Q: The target is a DUF1858 domain-containing protein from Bacillota, with this sequence: MDQIIIASNTSVYELVNKYPQILEIMVDLGFKDIVKPGILQTMGKVMTLEKGAKMKKIAWEEIVNKFEAKGFSIV

The starting binder is this nanobody: QVQLVESGGGLVQAGGSLRLSCAASGRTDSILDMGWFRQAPGKEREFVAVVNVVVGITDYAHSVKGRFTISRDNAKNTVYLQMNSLKPEDTAVYYCAVNLLTSRSPEFKYWGQGTQVTVSS

The two are predicted to dock like this:
């Protein structure tokens, strides 16, 4: 089963630019602010999944499981 | 290189409705947000409504919440603004605008020429 490899320290901006479906995954996990106009192009350049999980107090395992279910392996 | 064409403006009595359309063409594959702005004579251009085309989440200016609805037709790269319960203060030129995922700037980069909406009392 082939999964797309993404790094946990890649900016959210870069992730969504390369794989737009990641935006849907993030919204499903509770990161709804990322869809406010302009946020992805500003805060998204310094935000990572690790930082977002810590800020929202979402367990890292929950992040990993959701991404793996959608075909992404986080390293 | 996104072209935007608005339509549906016109003259309407207070309490009436209008539906605006905005068709996007050109390099539309990186559109992130499509929205509506308006500018009344002597006033600054102001935000009205926006939809994120990837996830479909919408947002509205407080002055139009409950009266205006933004929606989209994915098959035609078109967004609509259904304007109900119109008031004279809604009179303005309405502009369609897009923001790109690939943009280096947070601002809406491409704008239509605008369509006039006039609400008589």
């Amino acid at each position: 089963m082939d999964q797309i490899i993404i790094a946990s320290n890649t900016s959210v901006y870069e992730l969504v630019n390369k794989y737009p479906q990641i935006l849907e995954i993030m919204v499903d996990l509770g990161f709804k602010d990322i869809v406010k106009p302009g946020i992805l192009q500003t805060m998204g350049k310094v935000m990572t999944l690790e930082k977002g999980a810590k800020m929202k107090k979402i367990a890292w395992e929950e992040i990993v499981n959701k991404f793996e279910a959608k075909g992404f392996s986080i390293v | 290189q996104v072209q935007l064409v608005e339509s549906g403006g016109g003259l309407v009595q207070a309490g009436g409705s209008l539906r605006l359309s905005c068709a996007a063409s050109g390099r539309t594959d990186s559109i992130l947000d499509m929205g509506w702005f308006r500018q009344a004579p002597g006033k600054e251009r102001e935000f009205v409504a926006v939809v994120n085309v990837v996830v479909g989440i919408t947002d509205y200016a407080h002055s139009v919440k409950g009266r205006f609805t933004i929606s989209r037709d994915n098959a035609k790269n078109t967004v609509y603004l259904q304007m109900n319960s119109l008031k004279p203060e809604d009179t303005a030129v309405y502009y369609c605008a897009v923001n790109l995922l690939t943009s280096r700037s947070p601002e809406f980069k491409y704008w239509g020429q605008g369509t006039q909406v006039t609400v008589s009392s």

Every structure and every effect on binding described here comes from computation rather than experiment.

What does D33P in the binder's CDR1 do, numbering each chain sequentially?

A: Predicted affinity falls sharply. In the starting design, which is our reference until a variant outscores it, Asp33 rests against the target's Pro37. With proline there, the binder has no reliable placement. Proline restricts the backbone and lacks an amide hydrogen, so it may distort this part of the binder.

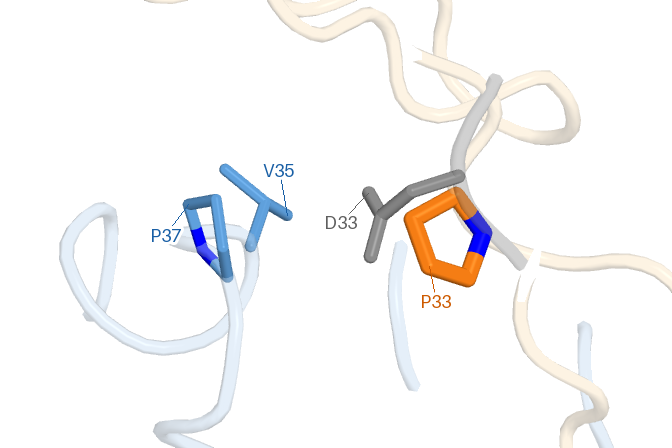
D33P is shown near target Val35 and Pro37, with the old side chain gray, the new one orange and the target's residues blue. Here and below, any dashes link polar atoms that lie close in one sampled model; some don't hold up in repeat predictions, and the text doesn't count them.

Q: What about D33W together with L100S in CDR3?

A: The pair scores far below the reference. Originally Asp33 meets target Pro37, and the backbone of binder Leu100 hydrogen-bonds to target Gln41. The variant's position is uncertain. Tryptophan adds bulk while serine removes nonpolar surface, and either could be responsible.

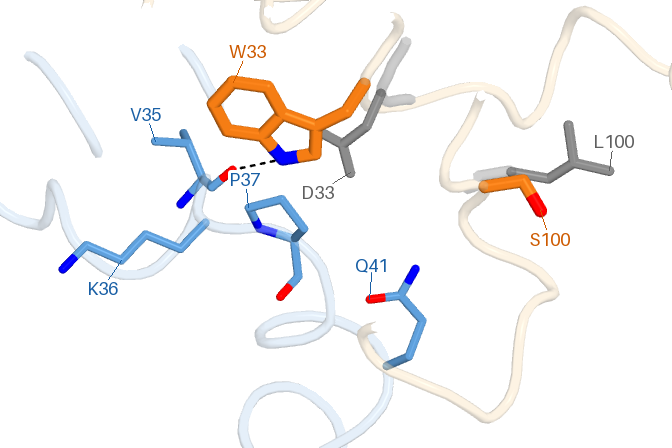
D33W and L100S are shown with target Val35, Lys36, Pro37 and Gln41.

Q: How does N52I in CDR2 fare?

A: It is predicted to be very harmful. Asn52 lies against the target's Val35, which might seem a good partner for isoleucine, yet no dependable complex emerges. The branched side chain may fit poorly, or asparagine's polar group may help shape the loop.

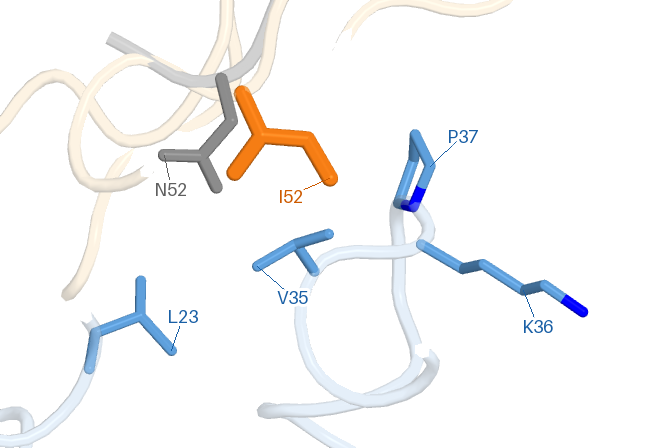
N52I is overlaid on the reference's pose, beside target Leu23, Val35, Lys36 and Pro37.

Q: And D33S combined with L101I in CDR3?

A: This step is expected to reduce affinity. In the reference, Asp33 touches target Pro37, while Leu101 sits against target Val16, Asn17 and Leu40. The new contacts cannot be trusted, and the effect of shortening one side chain cannot be separated from that of reshaping the other.

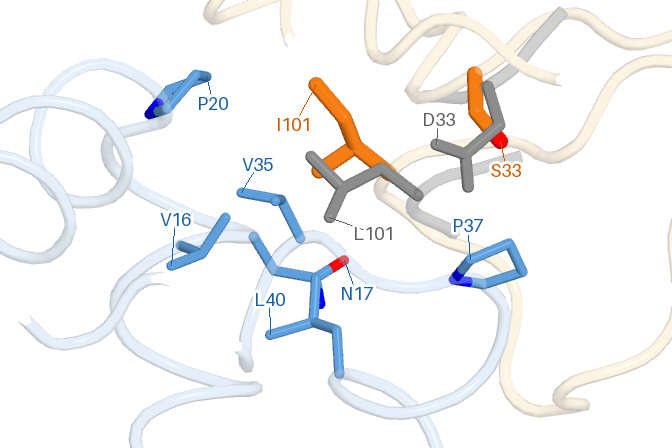
D33S and L101I appear with target Val16, Asn17, Pro20, Val35, Pro37 and Leu40.

Q: What happens with V55L in CDR2?

A: Predicted affinity falls a long way. Val55 nestles among the target's Leu23, Glu24 and Val35, whereas the leucine variant finds no convincing position. Both side chains are nonpolar, so the likely difficulty is leucine's length or shape.

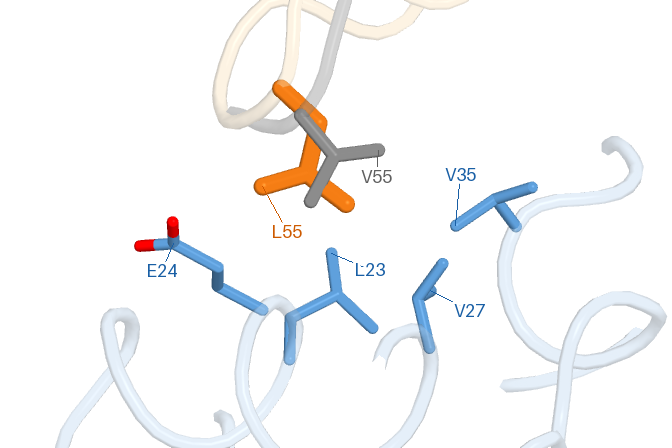
V55L is shown among target Leu23, Glu24, Val27 and Val35.

Q: What does S105H in CDR3 do?

A: It scores far below the reference. Ser105 only grazes the target's Gln41, yet histidine leaves the binding arrangement uncertain. So faint an original contact does not explain a loss this large.

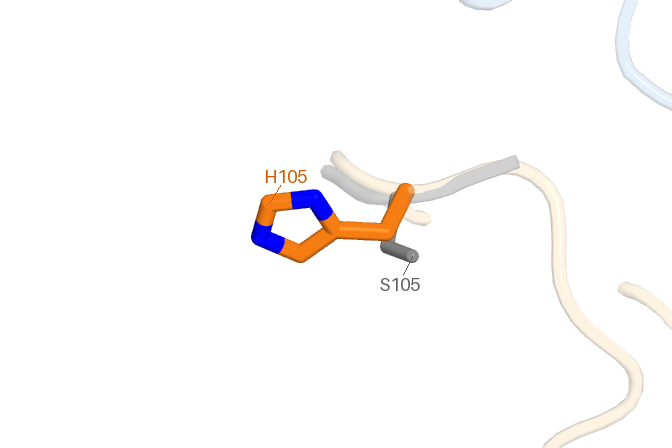
S105H is shown with no target residue near enough to be drawn.

Q: How about D33L?

A: This replacement is expected to reduce affinity greatly. Aspartate's contact with target Pro37 gives way to a complex that cannot be modelled reliably. Leucine is similar in shape but nonpolar, which suggests that aspartate's polarity may matter here.

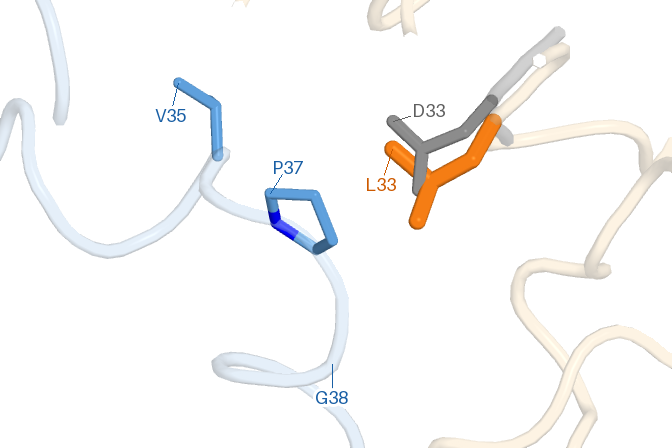
D33L appears beside target Val35, Pro37 and Gly38.

Q: What comes of N99L in CDR3?

A: Predicted affinity rises, and this variant becomes the reference. Asn99 only brushes the target's Gly38 and Gln41, while Leu99 settles against target Pro37, whose nonpolar ring plausibly suits it. Nearby, binder Leu101 gains contact with target Pro20, and binder Thr102 and Ser103 form backbone hydrogen bonds to target Tyr13. Part of the benefit may therefore come from better seating of the whole loop.

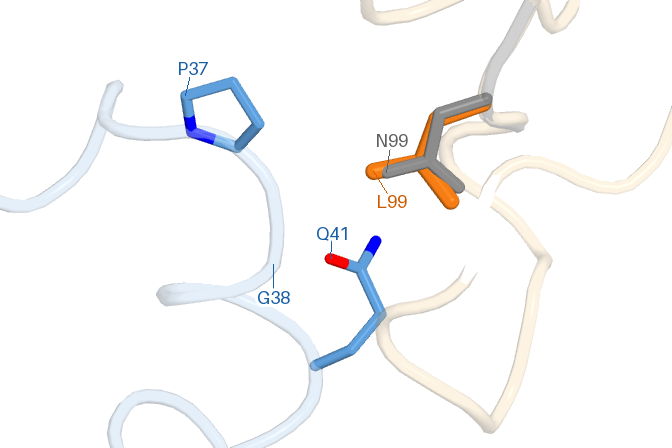
N99L is shown with target Pro37, Gly38 and Gln41.

Q: From there, what about L99V with P106Y, both in CDR3?

A: Together they are predicted to be very harmful. The reference has Leu99 against target Pro37 and Pro106 against target Gly38 and Thr42, but the variant has no trustworthy placement. Valine may not reach far enough, or tyrosine may crowd a spot that suits compact, rigid proline.

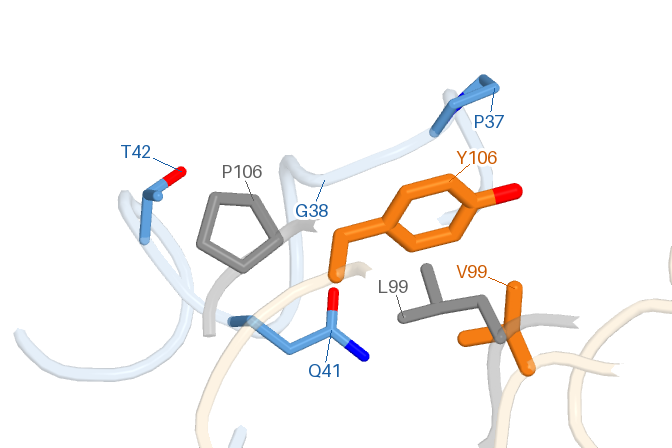
L99V and P106Y appear with target Pro37, Gly38, Gln41 and Thr42.

Q: And T102Y with R104N, in the same loop?

A: The pair scores above the reference, and both replacements are carried forward. Thr102 offers a backbone hydrogen bond to target Tyr13. Tyr102 keeps it, lies against target Asn17, and hydrogen-bonds with that residue through its own backbone and to the backbone of Asn17. Asn104 preserves arginine's backbone bond to target Lys45 and adds a hydrogen bond to target Tyr13.

There are losses too: binder Leu99 leaves target Pro37, binder Leu100 loses its bond to target Gln41, and binder Leu101 leaves target Val16. The new interactions, including binder Val54 meeting target Pro20, seem to outweigh them, though neither replacement can take the credit alone.

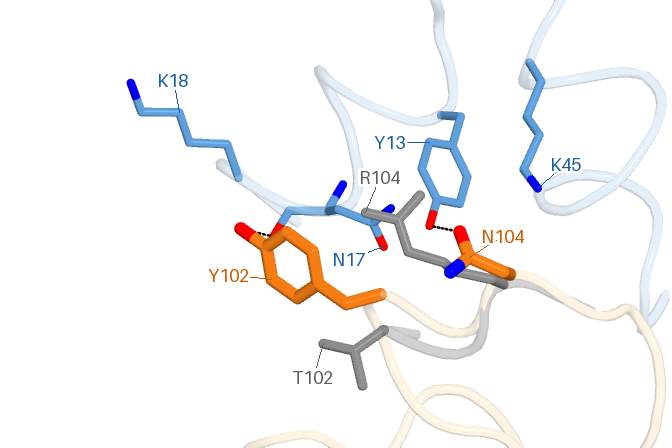
T102Y and R104N are shown with target Tyr13, Asn17, Lys18 and Lys45.

Q: What is the effect of Y102W plus F108H, also in CDR3?

A: Predicted affinity falls steeply. Beforehand, Tyr102 engages target Tyr13 and Asn17, and Phe108 leans on target Pro37. Afterwards, the binder's position is unclear. A smaller, more polar histidine may cover the proline less well, but the tryptophan could also contribute.

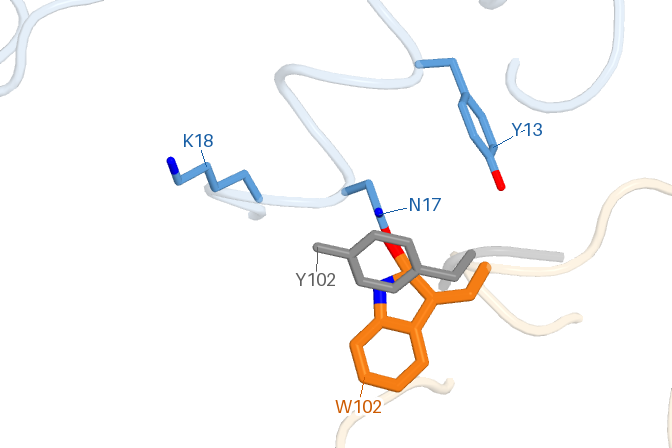
Y102W is shown near target Tyr13, Asn17 and Lys18.

Q: How does L32F in CDR1 compare?

A: It scores far below the reference. Leu32 makes only glancing contact with the target's Leu23, Leu40 and Gln41, and phenylalanine yields no credible complex. The rigid ring may disturb the binder's own loops, although the contacts do not establish a cause.

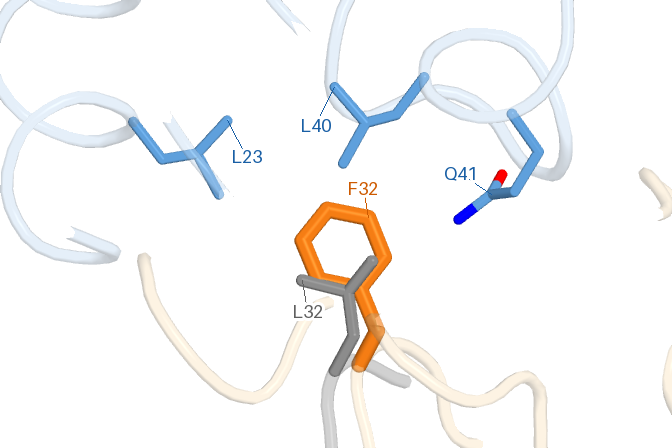
L32F appears with target Leu23, Leu40 and Gln41.

Q: What if L32M is paired with L101W?

A: That combination is expected to reduce affinity severely. Leu32 is scarcely in touch with the target, while Leu101 rests on target Pro20. With both replaced, no reliable contacts can be assigned. Tryptophan may be too large for that surface, but this step does not isolate it.

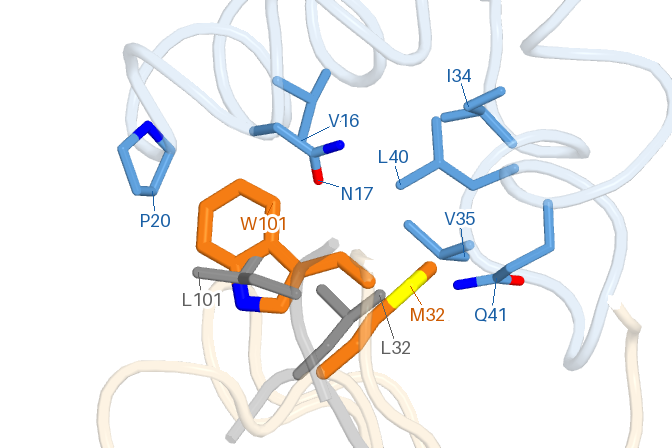
L32M and L101W are shown with target residues including Val16, Asn17, Pro20, Leu40 and Gln41.

Q: What does D33V do?

A: It is predicted to be very harmful. Asp33 still sits against target Pro37, and the valine variant cannot be placed with any certainty. Proline, leucine and valine each fare badly on their own here, consistent with a role for aspartate's charge or polarity that the proline contact does not reveal.

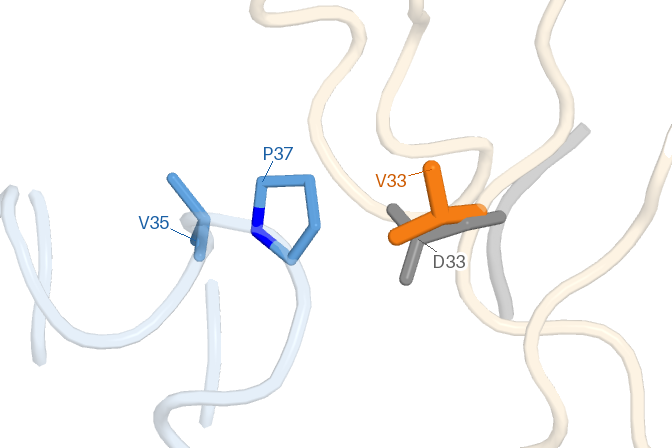
D33V is shown beside target Val35 and Pro37.

Q: And S105Y?

A: Predicted affinity falls. Tyrosine, like serine, only skims the target's Gln41, so the added ring gains no real contact. Taken with the histidine result, this hints that the loop prefers a small residue here, for reasons the contacts leave open.

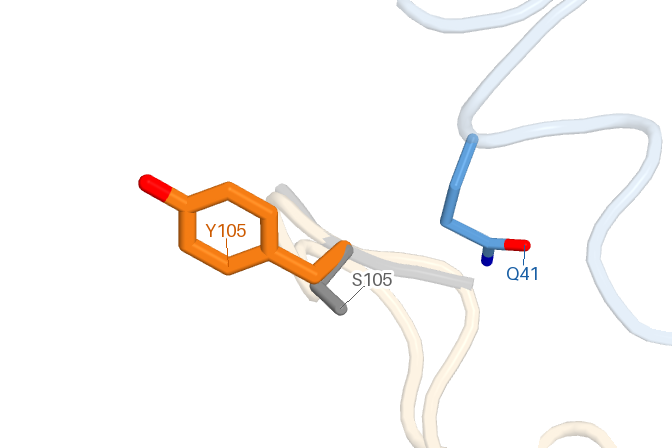
S105Y appears near target Gln41.

Q: How does V54I in CDR2 fare?

A: It is expected to enhance affinity, and it joins the reference. Valine and isoleucine both lie against the target's Pro20 and Leu23. Since the partners are unchanged, the extra carbon probably fills this nonpolar helical patch more fully while preserving valine's branching near the backbone.

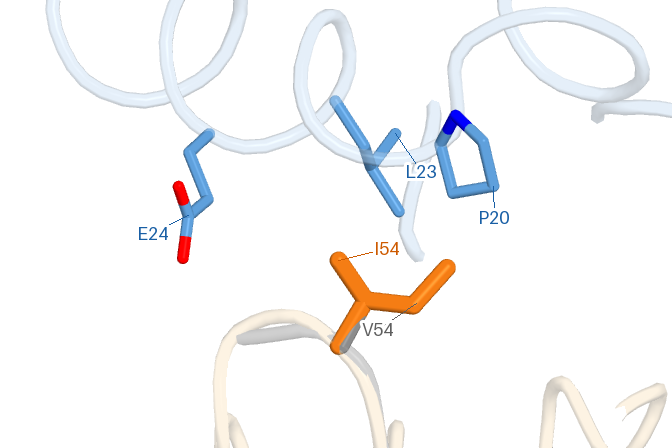
V54I is shown with target Pro20, Leu23 and Glu24.

Q: What happens with S103F in CDR3?

A: The variant scores far below the new reference. Ser103 makes a backbone hydrogen bond to target Tyr13, whereas phenylalanine merely brushes target Tyr13 and Gln41. Binder Tyr102 also loses its backbone bond to that tyrosine, and binder Ile54 and Leu99 part from target Pro20 and Gln41, respectively. Hydrogen bonds gained from binder Leu100 to target Gln41 and from binder Asn104 to target Lys45 apparently do not compensate. The bulky ring seems to shift the wider interface.

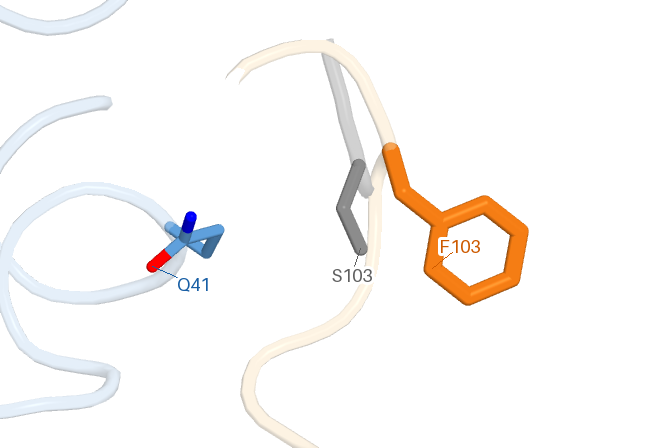
S103F is shown beside target Gln41.

Q: What about Y102W alone?

A: It is predicted to be harmful. Tryptophan retains tyrosine's hydrogen bonds to target Tyr13 and Asn17, stays against Asn17, and also leans on Tyr13. Meanwhile, binder Leu101 trades target Pro20 for Asn17. Giving up that nonpolar partner may cost more than the larger ring gains. The heavier loss when F108H accompanies this replacement suggests that binder Phe108 matters too, although that comparison lacks V54I.

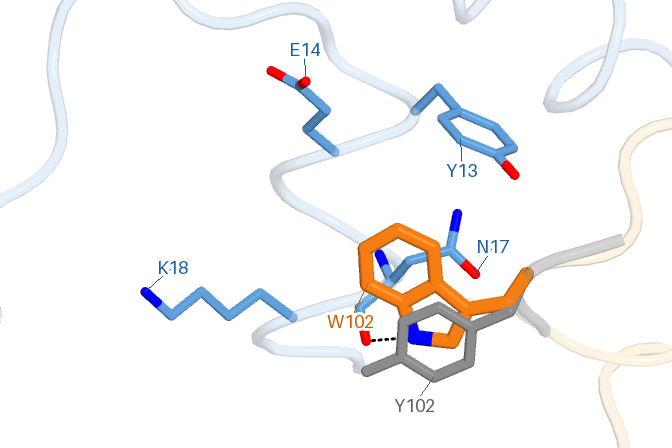
Y102W appears with target Tyr13, Glu14, Asn17 and Lys18.

Q: What does N104S do?

A: Predicted affinity is about unchanged, and the reference keeps Asn104. Serine maintains the backbone hydrogen bond to target Lys45 but loses the bond to target Tyr13. That side-chain bond therefore seems to contribute little.

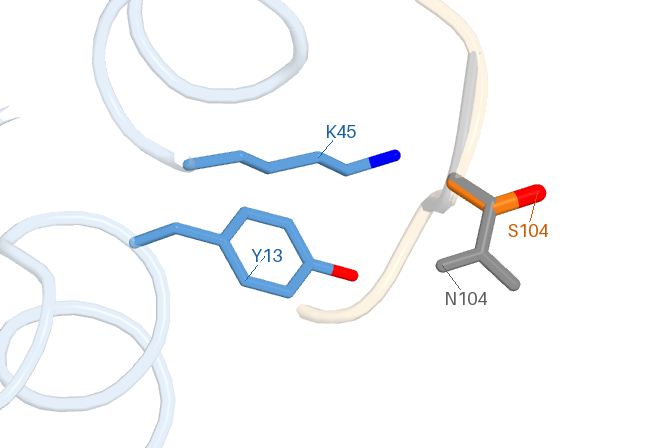
N104S is shown with target Tyr13 and Lys45.

Q: Which design comes out best overall?

A: The one carrying V54I, N99L, T102Y and R104N, which scores far above the start and has a confidently predicted interface. Its sequence is: QVQLVESGGGLVQAGGSLRLSCAASGRTDSILDMGWFRQAPGKEREFVAVVNVIVGITDYAHSVKGRFTISRDNAKNTVYLQMNSLKPEDTAVYYCAVLLLYSNSPEFKYWGQGTQVTVSS

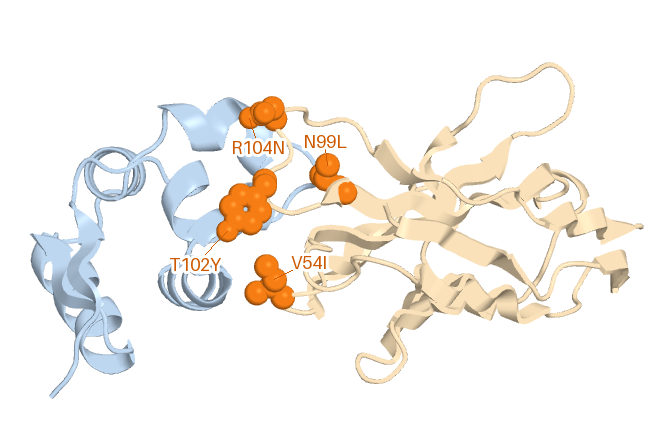
The whole final complex is shown with the target pale blue, the binder pale orange and the side chains that differ from the start as orange spheres.

Q: So what does this target want from a binder?

A: The predictions favor closely fitted nonpolar side chains over the target's exposed prolines and their neighbors. Around target Pro37, that means binder Leu99, Val50 and Phe108, with Asp33 retained alongside and Pro106 against target Gly38 and Thr42. Across target Pro20, Leu23 and Val35, it means binder Ile54, Val55, Ile57 and Leu101, with Asn52 left polar.

They also favor a CDR3 whose backbone at positions 102 to 104 can hydrogen-bond to target Tyr13, Asn17 and Lys45. On the binder, tyrosine suits 102, serine suits 103, and either asparagine or serine serves at 104.

They disfavor nonpolar replacements for binder Asp33 and Asn52, aromatic rings at 32, 103 and 105, and tryptophan at 102. Even a small addition must suit its site: one more carbon is predicted to help as isoleucine at 54, but to be very harmful as leucine at 55.